Interviewer: The target is an aspartate/glutamate racemase family protein from Polaribacter.

Target sequence: MLDKLMAEAGENLADAGATCILICANTMHLCIDAVKKVVNIPVIHIAEATSNSILEKNIKKVALLGTKYTMEKDFFIDILTSFGIETIIPEQEERDLIHNVIYNELASGIIDSISKEKYLIIIDKLIKSGAEGIILGCTEIPLLIQQRDVSVPVFDTTKIHANAAFELVK

Starting minibinder: QNKYSVVVIDFKDIKKFTKKDRKKLIKQLKSAAKLSEKKGLVFVMLKGLSNLSNKDKLEVLLIGVAILSKADVPVDVVKN

Predicted structure:
């Protein structure tokens, strides 16, 4: 049912002249193939765009930061794995800390230097465990953590997704 | 019942993305997100971007992805 609705919408948007379709919703990743089958325009999922960006830097192992849902559910990691990218996540207590800072601080625009230090400690542990890049898998974490703070490439999924669409419509 | 809505945001081929345009876009995107909570599946179509500079196009797309991803709403881009 959702597949049919997404494919119908995609076809109608393509007929209306859409240049590309961005799938931003995490729950819609299962519908990607259904939409791609009925349209001749690019369909860009955020995890696919992120995977391509990682591979362009010859990176094969990354750490994923985000909400607990993003870090703990398989959909993002499964897409990364399908591109040959190994993904590690923080330990449970560290995932809880990352999640709570997103909801209790960053979502309200609060940038706390102590929370930043805790994030950097977690990131350093992930790098020491072999992460060659760090995925910032939500819109809030880039408010706290920037490329200059981290010794390996940072992958801001929001910027990567927007850039992928930009390259198609420029 | 098994319906979707499309919210069209038409920039009307403006050449410059101003502060007023940014505020209006943010309001429209947040309204689309609220509509999604009430009525289910909502798509946002961004059109009329052709005459914007590359910097302004990217800014529009970034704002769209940032707001719609947070609200779990698909976003769509149309070039005229």
């Amino acid at each position: 049912m959702l597949d049919k609705l997404m494919a119908e919408a995609g076809e109608n948007l393509a007929d209306a002249g859409a240049t590309c379709i961005l799938i931003c919703a995490n729950t819609m990743h299962l519908c990607i193939d259904a939409v791609k089958k009925v349209v001749n325009i690019p369909v860009i999922h955020i995890a696919e765009a992120t995977s391509n960006s990682i591979l362009e830097k010859n990176i094969k192992k990354v750490a994923l930061l985000g909400t607990k849902y993003t870090m703990e559910k398989d959909f993002f990691i499964d897409i990364l794995t399908s591109f040959g990218i190994e993904t590690i996540i923080p330990e449970q207590e560290e995932r809880d800390l990352i999640h709570n800072v997103i909801y209790n601080e960053l979502a309200s625009g609060i940038i706390d230097s102590i929370s930043k230090e805790k994030y950097l400690i977690i990131i350093d542990k992930l790098i020491k465990s072999g992460a060659e890049g760090i995925i910032l898998g939500c819109t809030e974490i880039p408010l706290l953590i920037q490329q200059r703070d981290v010794s390996v490439p940072v992958f801001d999924t929001t910027k990567i997704h927007a850039n992928a669409a930009f390259e198609l419509v420029k | 019942q098994n319906k979707y809505s499309v919210v069209v945001i038409d920039f009307k081929d403006i050449k410059k993305f101003t502060k007023k345009d940014r505020k209006k876009l943010i309001k429209q995107l947040k309204s689309a997100a609220k509509l999604s909570e009430k009525k289910g599946l909502v798509f946002v179509m961004l059109k009329g971007l052709s005459n914007l500079s590359n910097k302004d196009k990217l800014e529009v797309l970034l704002i769209g992805v940032a707001i719609l991803s947070k609200a779990d709403v698909p976003v769509d881009v149309v070039k005229n």

Designer: All structures and outcomes here, whether gains, losses or ties, are computed rather than measured.

Interviewer: What does Leu58Met do? The binder's Leu58, in helix 2, rests against the target's Ala162, Asn163 and Phe166.

Designer: It is predicted to be beneficial, giving the best design so far. Methionine keeps the same partners. Its flexible, unbranched chain may fit this helical surface more comfortably, though the contacts alone don't explain the gain.

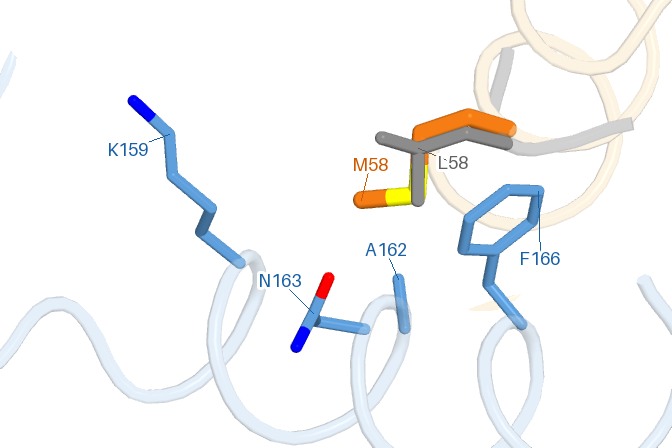
Leu58Met near Ala162, Asn163 and Phe166, with the old side chain gray, the new one orange and target residues blue. The close-ups each come from a single predicted structure, whose polar contacts are dashed; the text follows the consensus of the predictions, so the two can differ.

Interviewer: And Met58Gln + Val78Phe? Met58 covers that same patch, while Val78, in strand 3, touches the target's Gly17.

Designer: This variant ranks worse, so Met58 and Val78 stay. Glutamine retains only Phe166, phenylalanine merely grazes the target, and the binder's Val77 loses its backbone hydrogen bond to the target's Thr19. Either added polarity at 58 or bulk at 78 could be responsible.

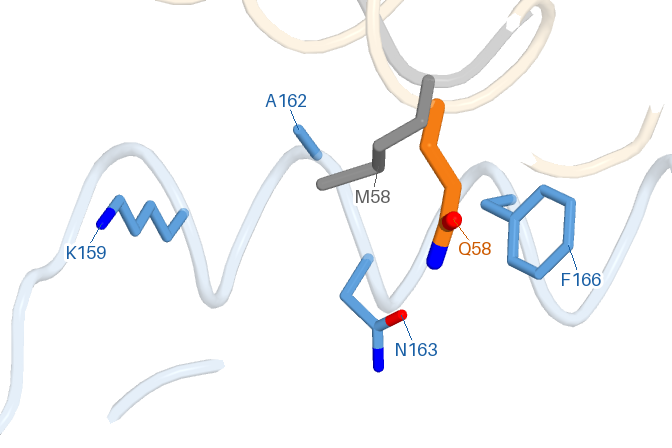
Met58Gln with the target's Lys159, Ala162, Asn163 and Phe166.

Interviewer: In strand 2, Met45 lies against the target's Leu13. How does Met45Phe fare?

Designer: It is predicted to be strongly deleterious and is dropped. The ring keeps Leu13 and also reaches Ala18, so extra contact is no guarantee of improvement. Perhaps a rigid ring fits poorly where methionine can bend.

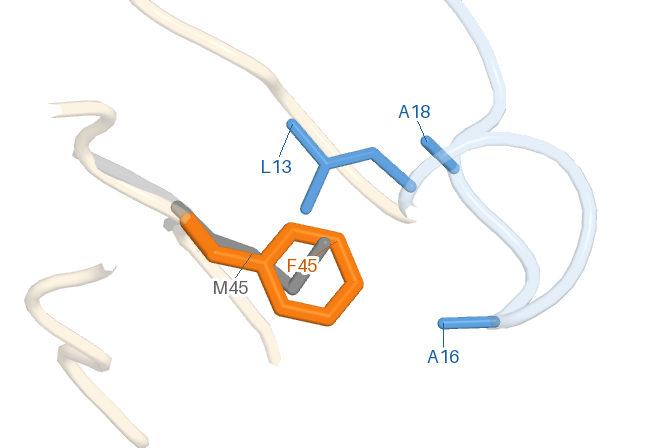
Met45Phe with the target's Leu13, Ala16 and Ala18.

Interviewer: What about Lys3Leu + Lys57Tyr? Loop residue Lys3 brushes the target's Leu5, and Lys57 in helix 2 leans on its Phe166.

Designer: The pair ranks far worse and is discarded. Leucine settles against Leu5 and tyrosine adds the target's Val169, but hydrogen bonds from the binder's Asp72 to Asn26 and Lys79 to Thr19 disappear. The binder may shift to accommodate them, though neither substitution can be singled out.

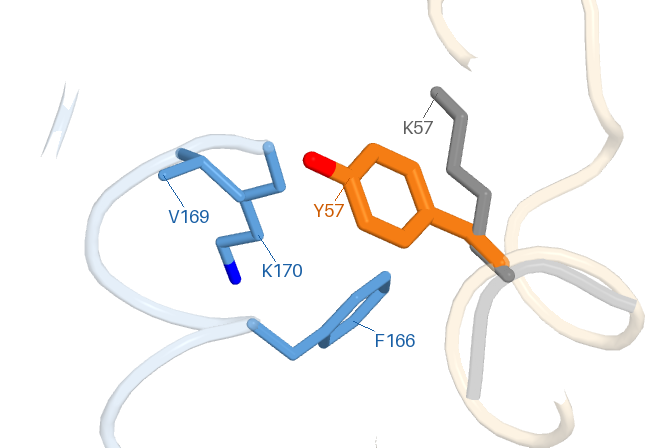
Lys57Tyr with the target's Phe166, Val169 and Lys170.

Interviewer: Suppose that lysine beside the target's Phe166 changes alone, as Lys57Pro?

Designer: That ranks far worse, and the prediction cannot place the binder reliably. Proline lacks the backbone hydrogen that helices use for bonding, so it probably distorts helix 2. Lysine stays.

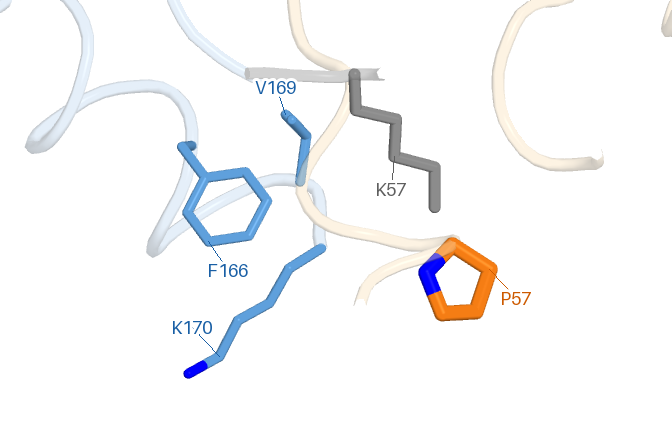
Lys57Pro laid onto the earlier design's pose, near the target's Phe166, Val169 and Lys170.

Interviewer: Take Phe43Val + Asn54Phe. Phe43 in strand 2 spans the target's Met6, Ala9 and Leu13, and Asn54 in helix 2 meets its Phe166.

Designer: Together they are predicted to be strongly deleterious, and neither is kept. Valine reaches only Leu13, while the new phenylalanine finds no additional partner. The binder's Val6 also loses Leu13. I suspect thinner hydrophobic cover on that target helix, but position 54 may contribute.

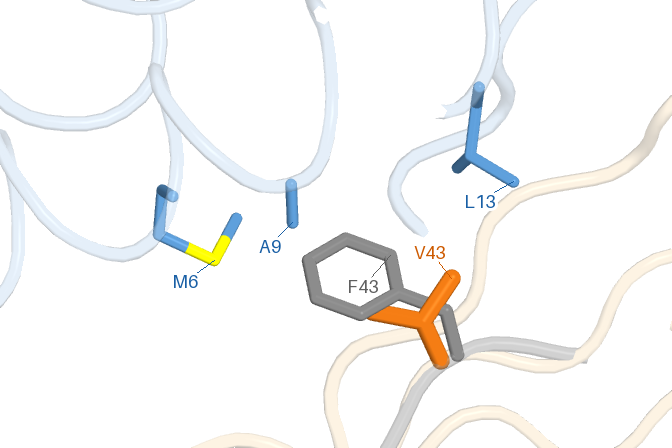
Phe43Val with the target's Met6, Ala9 and Leu13.

Interviewer: The binder's loop residue Asp72 touches the target's Ala25 and hydrogen-bonds to the Asn26 backbone. What happens with Asp72Tyr?

Designer: It ranks worse, so aspartate remains. Tyrosine gives up both interactions and only skims the target's Tyr69, while the binder's Val77 loses its backbone bond to Cys20. A large ring seems poorly suited to this spot.

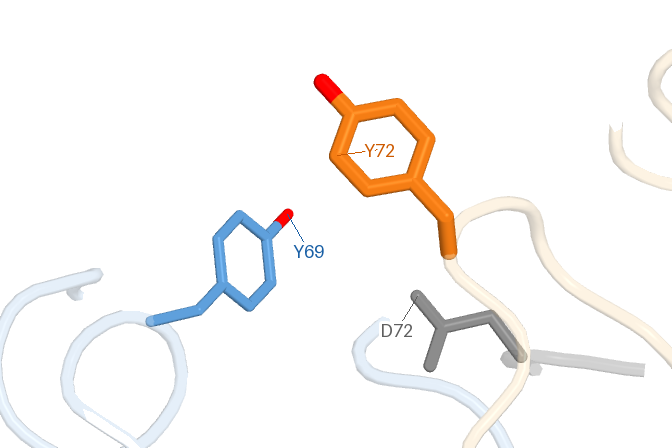
Asp72Tyr near the target's Tyr69, with the old binder laid onto the new pose.

Interviewer: Leu61, in helix 2, sits against the target's Ala165 and Phe166. What of Leu61Asp?

Designer: It ranks far worse, with no dependable placement of the binder, and is rejected. Pressing a carboxylate against these nonpolar side chains would probably strip away its water without offering a polar partner.

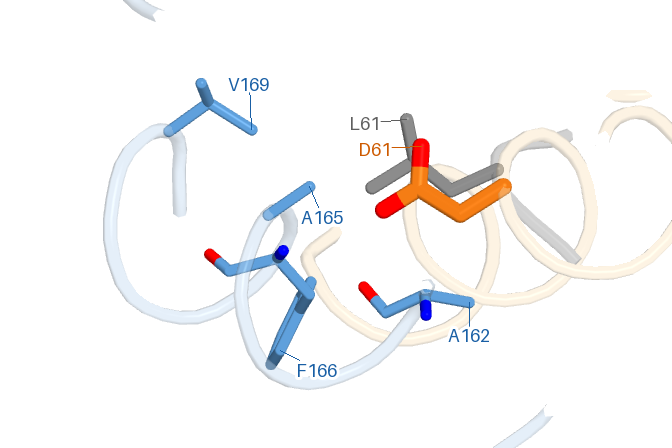
Leu61Asp laid onto the earlier design's pose, near the target's Ala162, Ala165, Phe166 and Val169.

Interviewer: A turn along, Val65 contacts the target's Thr158, His161 and Ala162. How does Val65Leu compare?

Designer: The predicted effect is strongly deleterious, so valine stays. Leucine keeps His161 and Ala162, loses Thr158 and extends to Leu22 and Cys24. It is hydrophobic too, so the likely problem is size or shape in a tight space.

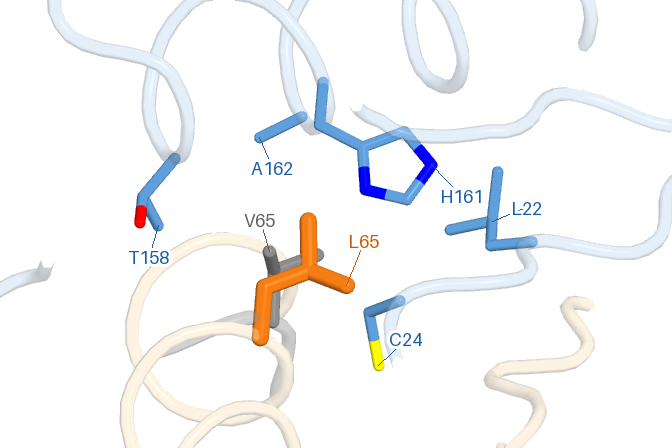
Val65Leu with the target's Leu22, Cys24, Thr158, His161 and Ala162.

Interviewer: Consider Lys3Ser + Val75Ile. Lys3 hardly reaches the target's Leu5, while Val75 in strand 3 both touches its Leu22 and pairs with that residue's backbone.

Designer: This ranks better and becomes the best design so far, alongside Met58. Serine stays peripheral and isoleucine preserves the pairing. Elsewhere, the binder's Lys57 gains a hydrogen bond to the Val169 backbone, Leu61 reaches Ala162 and Val77 reaches Leu22. The binder may seat more snugly, but the credit cannot be divided.

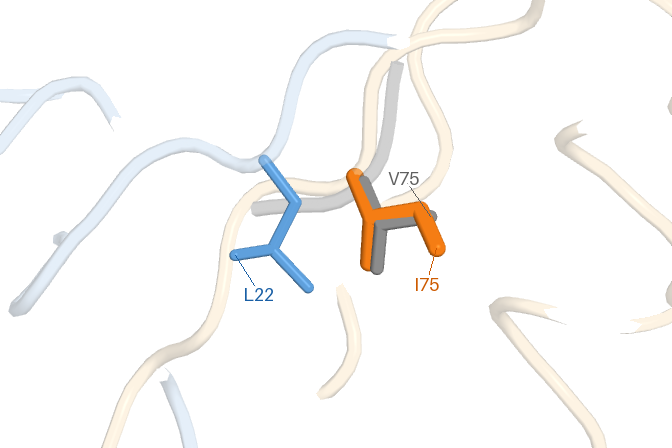
Val75Ile with the target's Leu22.

Interviewer: And Lys55Asp? Lys55 is in helix 2 and has no lasting contact with the target.

Designer: It is predicted to be neutral and isn't adopted. Aspartate makes no steady contact either, which probably explains why reversing the charge matters so little.

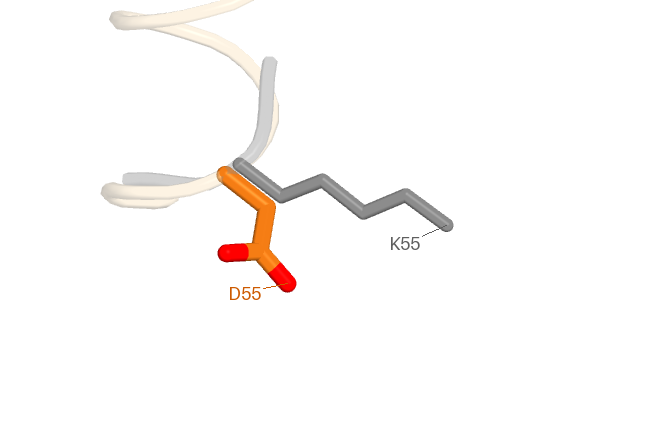
Lys55Asp, with no target residue close enough to draw.

Interviewer: What about Tyr4Glu + Leu62Ala? Loop residue Tyr4 covers the target's Leu5 and Ala9 and hydrogen-bonds to Asn12. Leu62 in helix 2 meets its Thr158, Lys159 and Ala162.

Designer: The variant ranks far worse, and both originals stay. Glutamate keeps only Ala9, and alanine scarcely reaches Thr158 and Ala162. Both patches lose cover, so either or both could account for the drop.

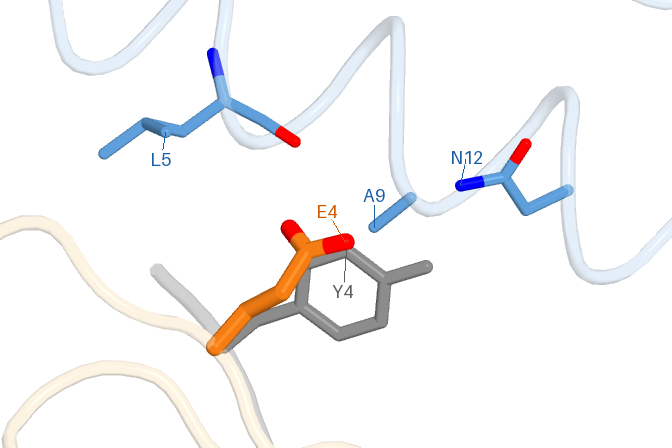
Tyr4Glu with the target's Leu5, Ala9 and Asn12.

Interviewer: Asp76, in strand 3, lies against the target's Leu13. What does Asp76Ala do?

Designer: It is predicted to be beneficial and joins the best design so far. Alanine keeps the Leu13 contact, and the binder's Tyr4 picks up the target's Glu8. Removing a charge from beside a hydrophobic side chain is the likely advantage.

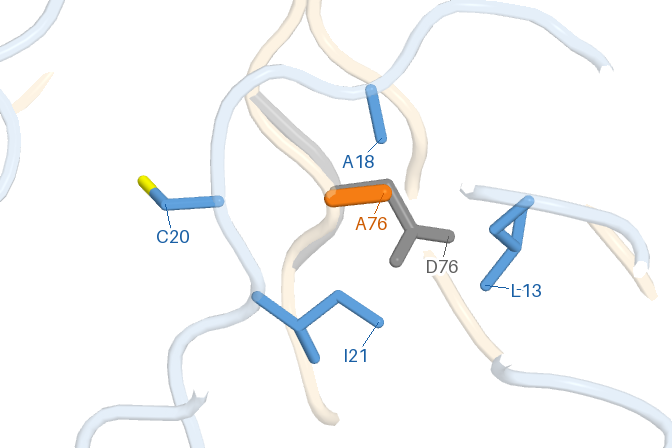
Asp76Ala with the target's Leu13, Ala18, Cys20 and Ile21.

Interviewer: And Val77Ala next door? Val77 forms backbone bonds with the target's Thr19 and Cys20, and nestles against Cys20, Leu22 and Val169.

Designer: It ranks about the same, so valine is retained. Alanine loses the packing but keeps the backbone bonds, which may matter more here. New contacts elsewhere, including the binder's Leu49 with Val169, could also compensate.

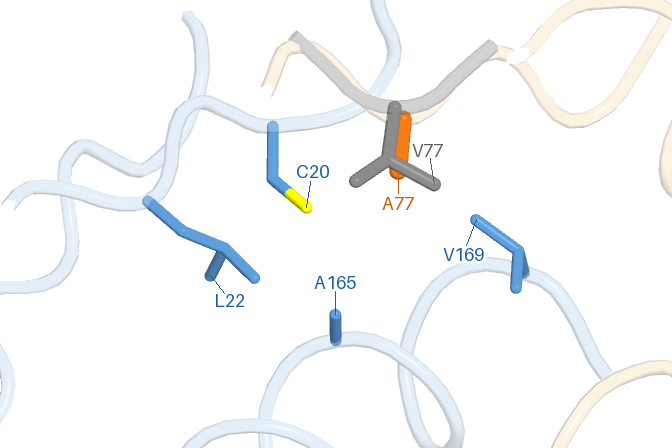
Val77Ala with the target's Cys20, Leu22, Ala165 and Val169.

Interviewer: The binder's Ser3 only grazes the target's Leu5. How about Ser3Thr?

Designer: The prediction is neutral, and serine stays. Threonine touches Leu5 just as lightly, so its extra methyl group apparently has little to do.

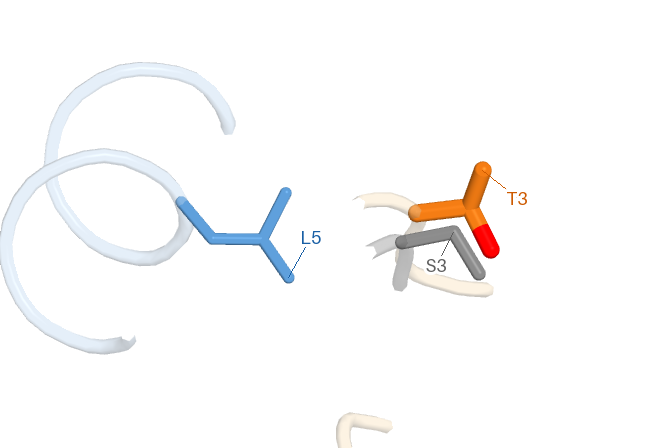
Ser3Thr with the target's Leu5.

Interviewer: What comes of Leu49Tyr + Lys79Gln, both in loops? Leu49 brushes the target's Val169. Lys79 rests on Val169, hydrogen-bonds to the Lys170 backbone, and bonds to Thr19 through its own backbone.

Designer: They rank worse and are left out. Tyrosine presses against Val169, while glutamine touches Thr19 and bonds to the Val169 backbone. However, Lys79's hydrogen bonds go, as does the one from the binder's Lys57 to Val169. Disturbing these lysine interactions may cost more than is gained, though the substitutions can't be separated.

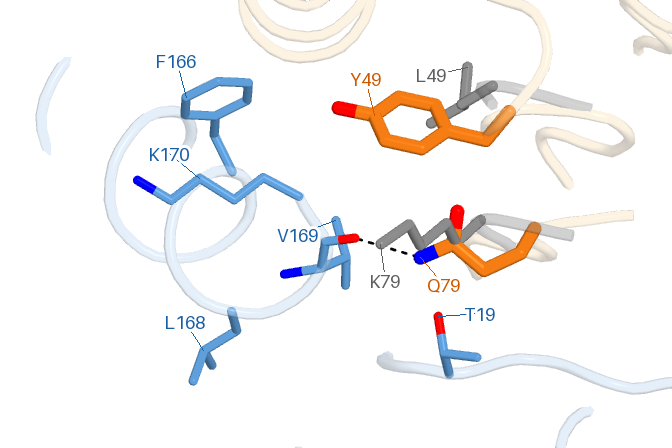
Leu49Tyr + Lys79Gln with the target's Thr19, Phe166, Val169 and Lys170.

Interviewer: Leu61 now contacts the target's Ala162 as well as Ala165 and Phe166. What does Leu61Asp do in this background?

Designer: Again it ranks far worse, and leucine stays. Aspartate keeps only Ala162, and the binder's Lys57 and Lys79 lose their bonds to the backbones of Val169 and Lys170. Both results suggest that this patch needs a nonpolar partner.

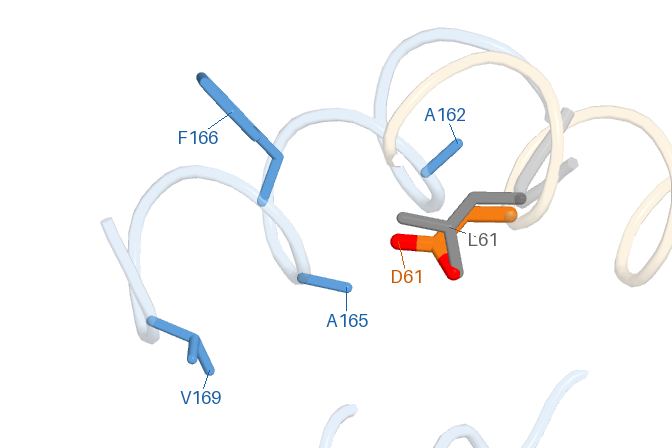
Leu61Asp with the target's Ala162, Ala165, Phe166 and Val169.

Interviewer: Which design is best overall?

Designer: The one carrying Lys3Ser + Leu58Met + Val75Ile + Asp76Ala. It ranks far better than the start, with a confidently predicted interface.

Final sequence: QNSYSVVVIDFKDIKKFTKKDRKKLIKQLKSAAKLSEKKGLVFVMLKGLSNLSNKDKMEVLLIGVAILSKADVPIAVVKN

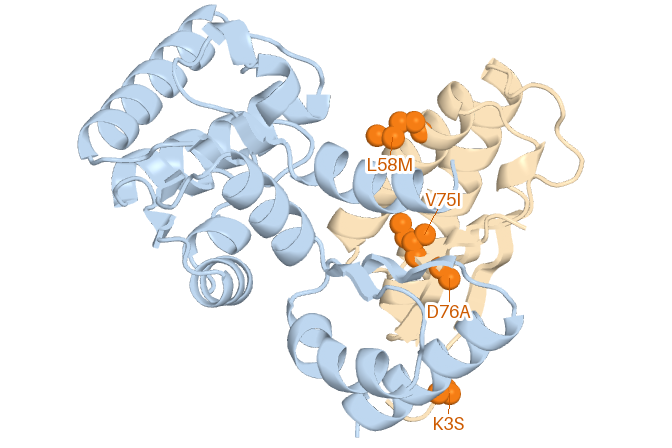
The whole final complex, with the target pale blue, the binder pale orange and side chains that differ from the start as orange spheres.

Interviewer: So what does this target want from a binder?

Designer: The predictions favor well-fitted hydrophobic side chains on helix 2, facing the target from Thr158 to Phe166: methionine at 58, leucine at 61, a compact valine at 65 and probably leucine at 62. The target helix bearing Leu5, Ala9 and Leu13 is covered by the binder's Tyr4, Leu41, Phe43 and Met45, with flexible methionine preferred to a ring at 45.

They also favor strand 3 pairing with the target's Thr19, Cys20 and Leu22 through the backbones of binder positions 75 and 77. Isoleucine suits 75, valine or alanine serves at 77, and small, uncharged alanine is preferred at 76. Around these, the best design keeps Asp72, a salt bridge from Lys70 to the target's Glu140, and hydrogen bonds from Lys57 and Lys79. Positions 3 and 55 look more forgiving.

The predictions argue against charge on nonpolar patches, proline within helix 2, and larger side chains at 45, 65 or 72, even when they reach new target residues.